# Mutating a minibinder against an Emticicia F0F1-ATPase subunit

The target is an F0F1-ATPase subunit from Emticicia, or possibly one domain of it.

Target sequence: MQDDNNSNNRRTWLKFTQIGLQMIITIGLGTWFGYWLDTRSDSKTPVYTLILSLTSIGVSLYNVIRQLPKQ

Starting binder sequence: SPEEELLELMEEVEETEDPEERKEKLAEVRRMMPFAGIAQEFFDFLMDFIAERYGPENRELIERFAEIGEELMDLRLEPMIREMKEELRNQ

Here is the predicted structure of the unmutated complex.
């Protein structure tokens, strides 16, 4: 009986942990890619870093919403 | 019980009409959700790193983008909270 309750908690916990990790990876990769592009462009203003970091946040949030349970 | 505390805060957010007060309550909910808090801390760290790397010439621009990023995270937090609230109530 206690194991059944633990199963439900772990399933919910794993789902939200996976979503959170996906957000971090997407934001990190997007920001890193923008920083890399800024370095190659010899820019003194981090334009690609800033634009791509915001784009990555938007993409990350979109993916989170799509991964939420649908009914 | 942390689940009941979270549900109470979510109800307070729904009842709050003042945008400033609502934003404060959303910040408390964000702290109780470990995934959202970690993502925001990571974003803050990245923006700090960029600000240090590119110096004071770009400080104003970087701060503006950081504020937009935080607002985007706050705006998308509400649908996540609503889905989580429904899931917890079904338990």
């Amino acid at each position: 009986m206690q194991d059944d309750n633990n199963s439900n908690n772990r399933r919910t916990w794993l789902k939200f942990t996976q979503i959170g990790l996906q957000m971090i990876i997407t934001i990190g990769l997007g920001t890193w890619f923008g920083y890399w592009l800024d370095t190659r462009s010899d820019s003194k203003t981090p334009v690609y870093t800033l634009i791509l970091s915001l784009t990555s946040i938007g993409v990350s949030l979109y993916n989170v919403i799509r991964q939420l349970p649908k009914q | 019980s942390p689940e009941e505390e979270l549900l109470e805060l979510m109800e307070e957010v729904e009842e709050t009409e003042d945008p400033e007060e609502r934003k404060e309550k959303l910040a408390e909910v964000r702290r109780m959700m470990p995934f959202a808090g970690i993502a925001q801390e990571f974003f803050d760290f990245l923006m700090d790193f960029i600000a240090e790397r590119y110096g004071p010439e770009n400080r104003e621009l970087i701060e503006r983008f950081a504020e937009i990023g935080e607002e985007l995270m706050d705006l998308r937090l509400e649908p996540m909270i609503r889905e989580m609230k429904e899931e917890l109530r079904n338990q």

All structures and binding effects described here were predicted by computer, not measured.

## Round 1: Y54H

Y54, in the binder's third helix, became the smaller, more polar histidine. The starting design had no reliable placement on the target, so the tyrosine's partners were unknown. The mutant ranked worse and was dropped. Its placement was also uncertain, so contacts could not explain the decline.

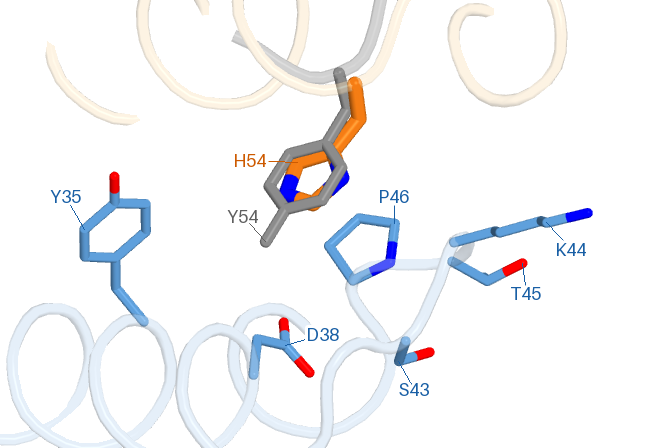
Y54H near target Y35, K44, T45 and P46, with the old side chain gray, the new one orange and target residues blue. Each close-up shows one of several predicted models, with close polar atoms joined by dashes; the description keeps to bonds found in a majority of the models.

## Round 2: F35R and L61V

Binder F35 in helix 3 became a charged arginine, and binder L61 in helix 4 a shorter valine. Neither had known partners. Predicted affinity fell, and the pair was discarded. The complex remained uncertain, and neither mutation could be blamed alone.

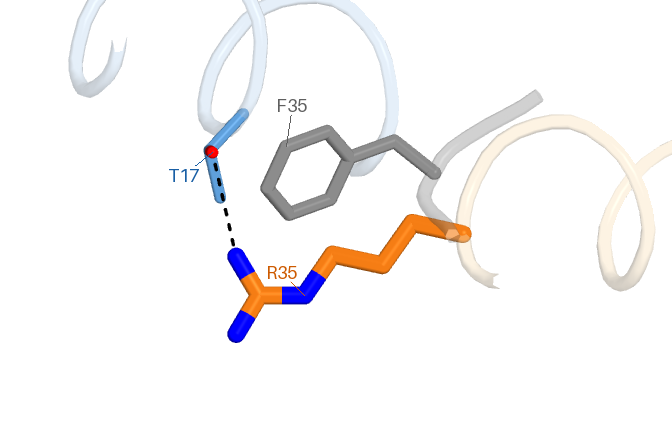
F35R near target T17, with the old binder laid onto the new pose.

## Round 3: N58D

This mutation put a negative charge on binder N58 in helix 4, whose contacts were undefined. The ranking held level, no dependable binding mode emerged, and asparagine stayed.

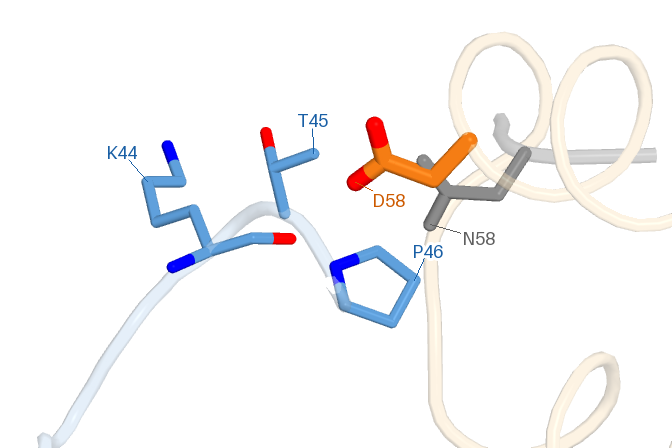
N58D near target K44, T45 and P46.

## Round 4: F35G and M84I

Binder F35 lost its side chain, while M84 in helix 4 became a branched isoleucine. Neither had assignable contacts. Predicted affinity was about the same, and both were set aside. With the binder still unplaced, this said little about either position.

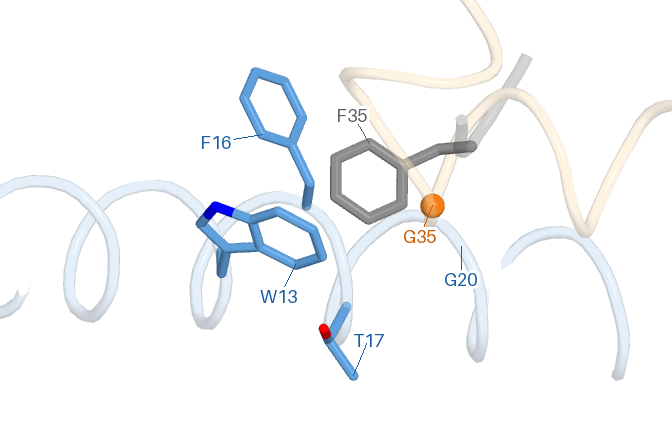
F35G near target W13, F16, T17 and G20.

## Round 5: L61I

Binder L61, still without known partners, was swapped for its isomer isoleucine. The design ranked about as before and was not kept. Its position on the target remained unresolved.

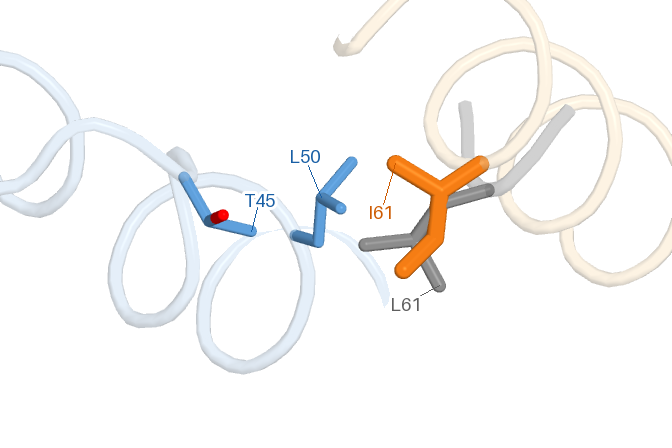
L61I near target T45 and L50.

## Round 6: R76H

Binder R76 in helix 4, whose contacts were likewise unknown, became histidine. The mutant ranked better and became the working design.

The complex now had a credible arrangement. H76 lay against target M23, I57, S60, L61 and V64, with hydrogen bonds to S60 and the backbone of target L61. A compact, mostly neutral ring probably suited this largely hydrophobic patch better than a long, charged arginine, which is costly to bury.

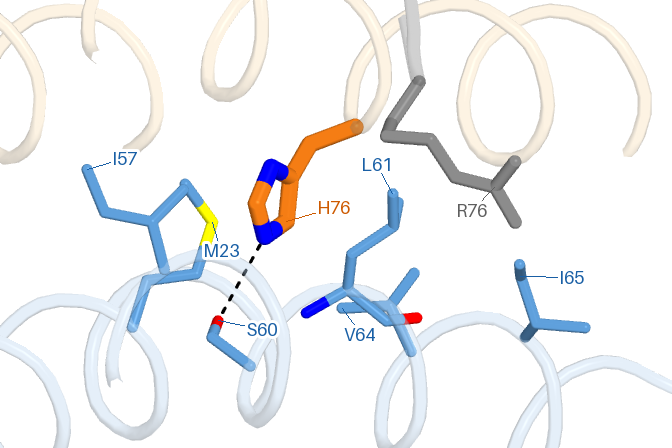
R76H among target M23, I57, S60, L61 and V64.

## Round 7: P79A

Binder P79, in helix 4, only grazed target V64, I65 and L68. Replacing it with alanine raised predicted affinity, and the mutation was carried forward.

A79 rested on target V64, as did binder M80, and binder L72 reached target L54. Meanwhile binder M73 left target I27, binder E83 left target P69, and H76 lost its backbone hydrogen bond. Proline interrupts a helix's own hydrogen bonding, so alanine may have let helix 4 settle more evenly against the target.

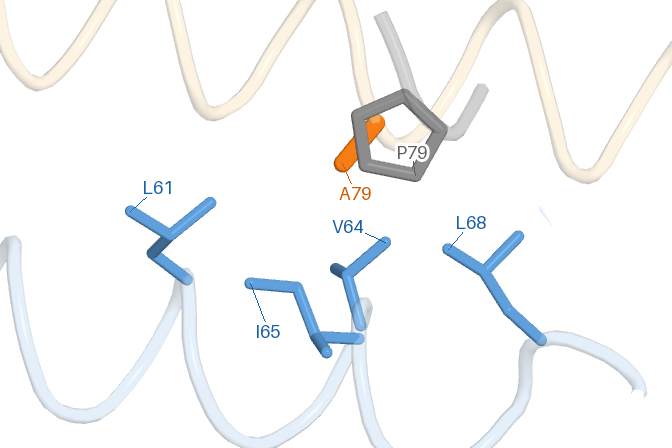
P79A beside target L61, V64, I65 and L68.

## Round 8: I50L

Binder I50, in helix 3, touched target Y35, P46 and T49. Leucine there left the ranking essentially unchanged and was not adopted.

The leucine met target T49 and L50, and binder M47 also reached target L50. Binder N58 gained a hydrogen bond to target T45, while H76 lost its bond to target S60. These gains and losses may have cancelled.

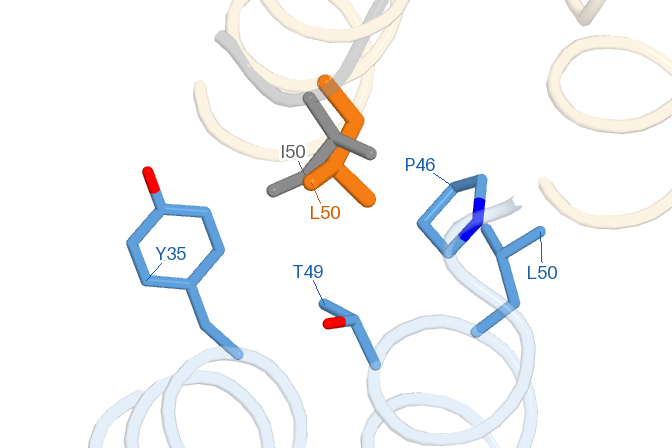
I50L near target Y35, P46, T49 and L50.

## Round 9: R31E

This mutation reversed the charge of binder R31, a helix 2 residue with no lasting target contact. Predicted affinity hardly moved, so arginine stayed. Glutamate found no partner either, which probably explained the indifference.

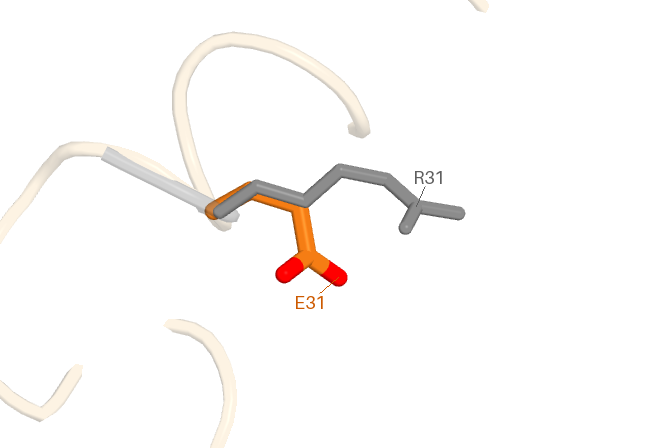
R31E, with no target residue close enough to draw.

## Round 10: A39L

Binder A39, in helix 3, sat against target M23 and I24 and was enlarged to leucine. The design ranked far worse and was rejected.

L39 touched the same residues, but its binder neighbours lost contacts: F35 with target L21, I38 with target I24, and I50 with target Y35, although I50 gained target L50. The leucine probably wedged closely fitted helices apart. Even on a hydrophobic surface, a larger side chain needs room.

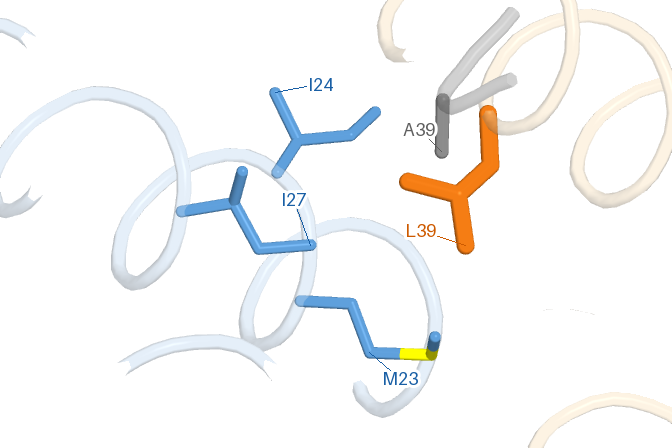
A39L facing target M23, I24 and I27.

## Round 11: R82Y

Binder R82, in helix 4, brushed target L68 and was changed to tyrosine. Predicted affinity stayed similar, and the working design kept arginine. The ring lay more fully against L68, but this contact was apparently too peripheral to matter.

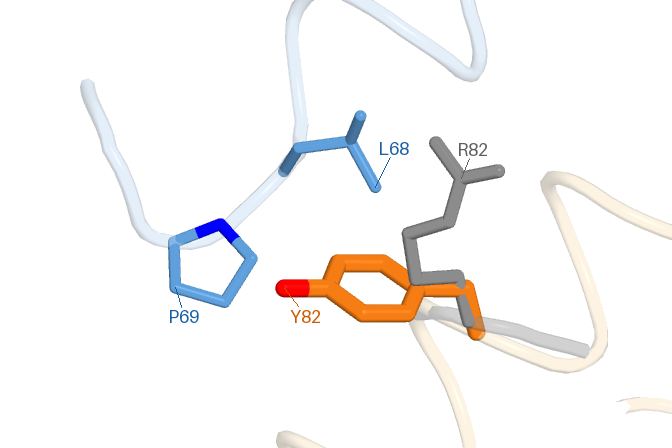
R82Y near target L68 and P69.

## Round 12: N58T

Binder N58 now touched target P46 and hydrogen-bonded to the backbone of target K44, both in a loop. With threonine there, predicted affinity was lower, and the mutation was dropped.

T58 contacted target T45 and P46 without that hydrogen bond, and binder Y54 lost target Y35. The shorter, branched side chain probably could not reach the loop's backbone. Aspartate, which has asparagine's shape, had been neutral in round 3, though in an uncertain complex.

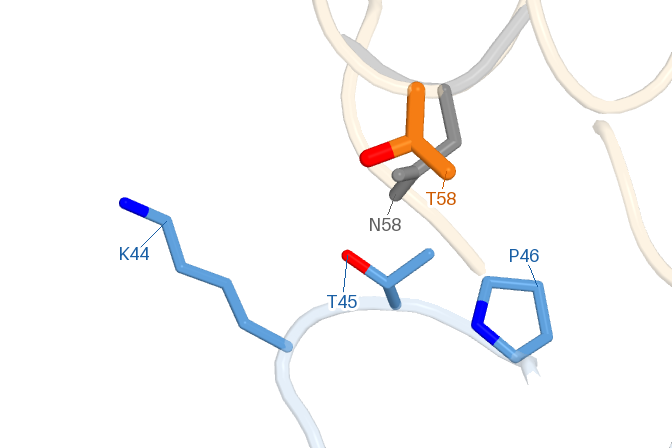
N58T beside target K44, T45 and P46.

## Round 13: R53K and M84F

Binder R53, in helix 3, lay against target Y35 and hydrogen-bonded to it, while binder M84 touched target W13 and F16. They became lysine and phenylalanine. Together they ranked better, and both entered the working design.

K53 only skimmed Y35, whereas F84 kept W13 and F16 and added target T12. Binder H76 lost its hydrogen bond to target S60. A ring among aromatic neighbours was a plausible source of the gain, but neither mutation was tested alone.

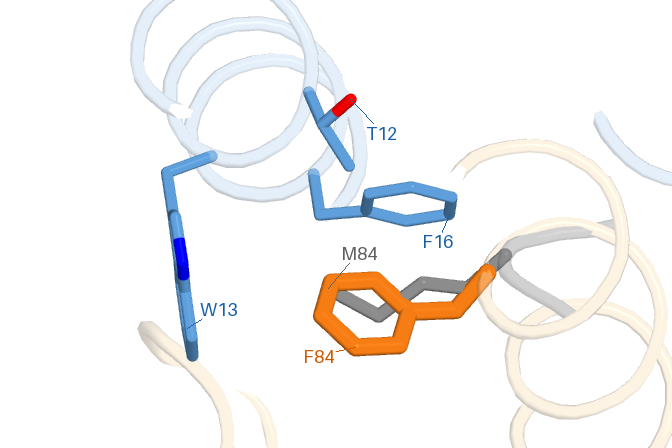
M84F against target T12, W13 and F16.

## Round 14: E83L

Binder E83, in helix 4, formed a salt bridge with target K15 and touched target F16, Q67 and L68. Leucine in its place gave higher predicted affinity and was retained.

L83 gave up K15 but kept the other partners. Removing a charge from between F16 and L68 was probably worth more than the salt bridge, which may barely have repaid the cost of stripping water from the glutamate.

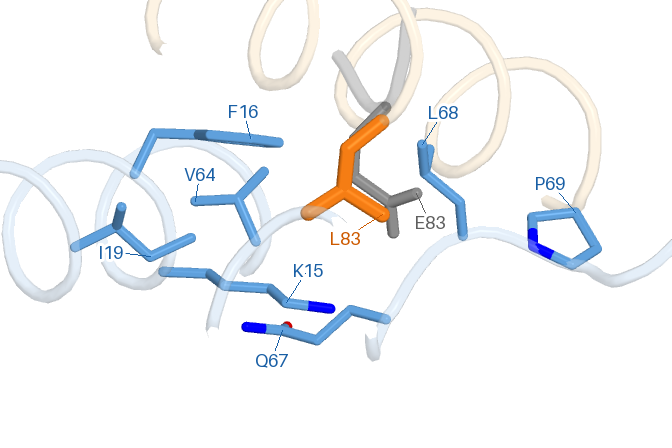
E83L among target K15, F16, Q67 and L68.

## Round 15: R31E

Binder R31, still without a stable target partner, was again changed to glutamate. The ranking was again about even, and the mutation was left out. E31 also made no lasting contact, consistent with a position outside the interface.

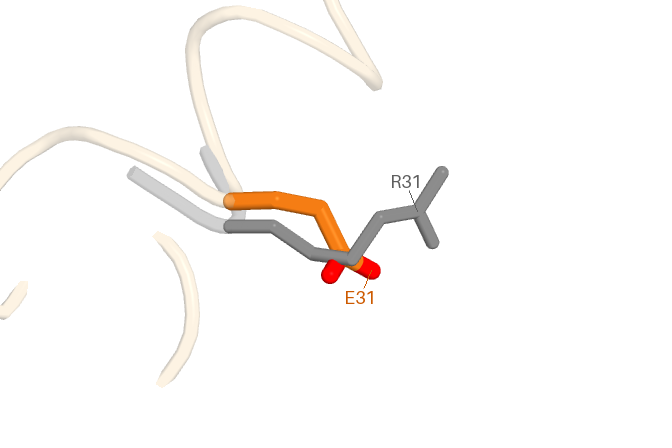
R31E, with no target residue within drawing range.

## Round 16: F49L

Binder F49, in helix 3, leaned on target Y35 and was reduced to leucine. This made little difference to predicted affinity, and phenylalanine stayed. L49 had no persistent target contact, and binder I50 also lost Y35, suggesting that these contacts contributed little.

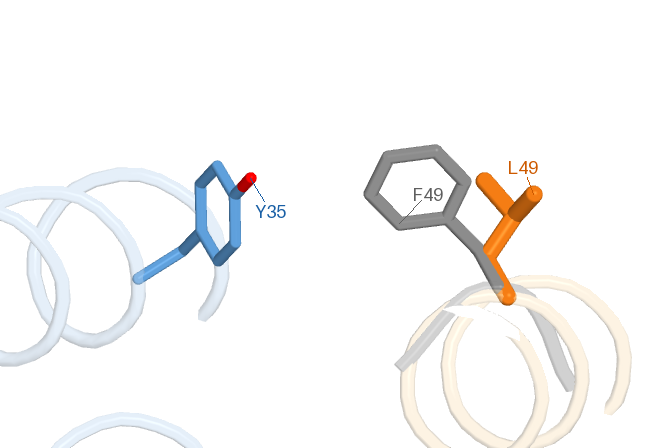
F49L near target Y35.

## Round 17: R82K

Binder R82, lightly touching target L68, became lysine, preserving its charge. The mutant ranked on a par with the working design and was not kept. K82 lay against L68, while binder E87 lost target F16. As with tyrosine, closer contact here seemed to count for little.

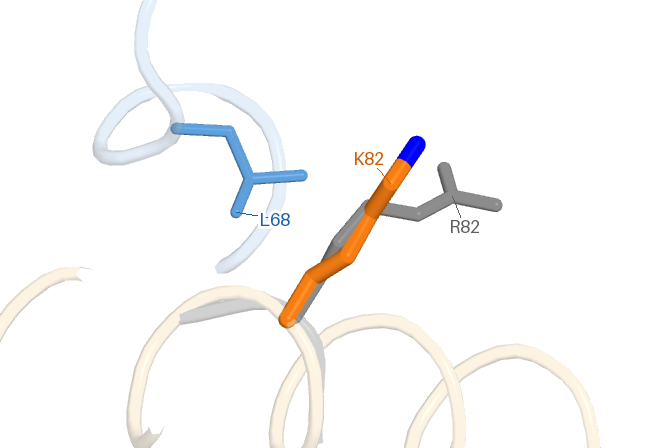
R82K beside target L68.

## The resulting design

The best design was the one from round 14, carrying R53K, R76H, P79A, E83L and M84F. It ranked far better than the start, and its interface was predicted with confidence.

Final binder sequence: SPEEELLELMEEVEETEDPEERKEKLAEVRRMMPFAGIAQEFFDFLMDFIAEKYGPENRELIERFAEIGEELMDLHLEAMIRLFKEELRNQ

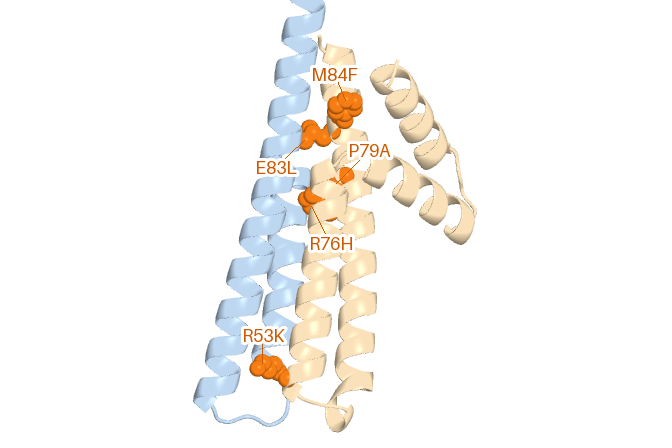
The whole final complex, with the target pale blue, the binder pale orange and side chains that differ from the start as orange spheres.

## What this target wants from a binder

The predictions favor a long, mostly hydrophobic face built from binder helices 3 and 4. In helix 3, F35, I38, A39, F42 and L46 covered the target helix from T17 to T31. In helix 4, L61, I62, F65, I68 and L72 covered target L50, L54 and I57. Most of these were never varied in a well-placed complex, so their support is structural only.

The clearest predicted preferences were in helix 4: histidine over arginine at 76, against target M23, L61 and V64; alanine over proline at 79, against target V64; and leucine over glutamate at 83, by target F16 and L68. Phenylalanine at 84 fitted beside target W13 and F16, although its benefit could not be separated from R53K.

Polar contacts appeared toward the ends of the interface. Asparagine at binder 58 was favored over threonine for reaching the target K44 backbone, while binder E87 paired with target K15, and binder Q91 with target N8 and T12. Binder positions 31, 49, 50 and 82 tolerated the substitutions tried.

The predictions argue against charges on the hydrophobic patches, proline in the contacting stretch of helix 4, and above all extra bulk at binder position 39, where alanine seemed to leave just enough room for target M23 and I24.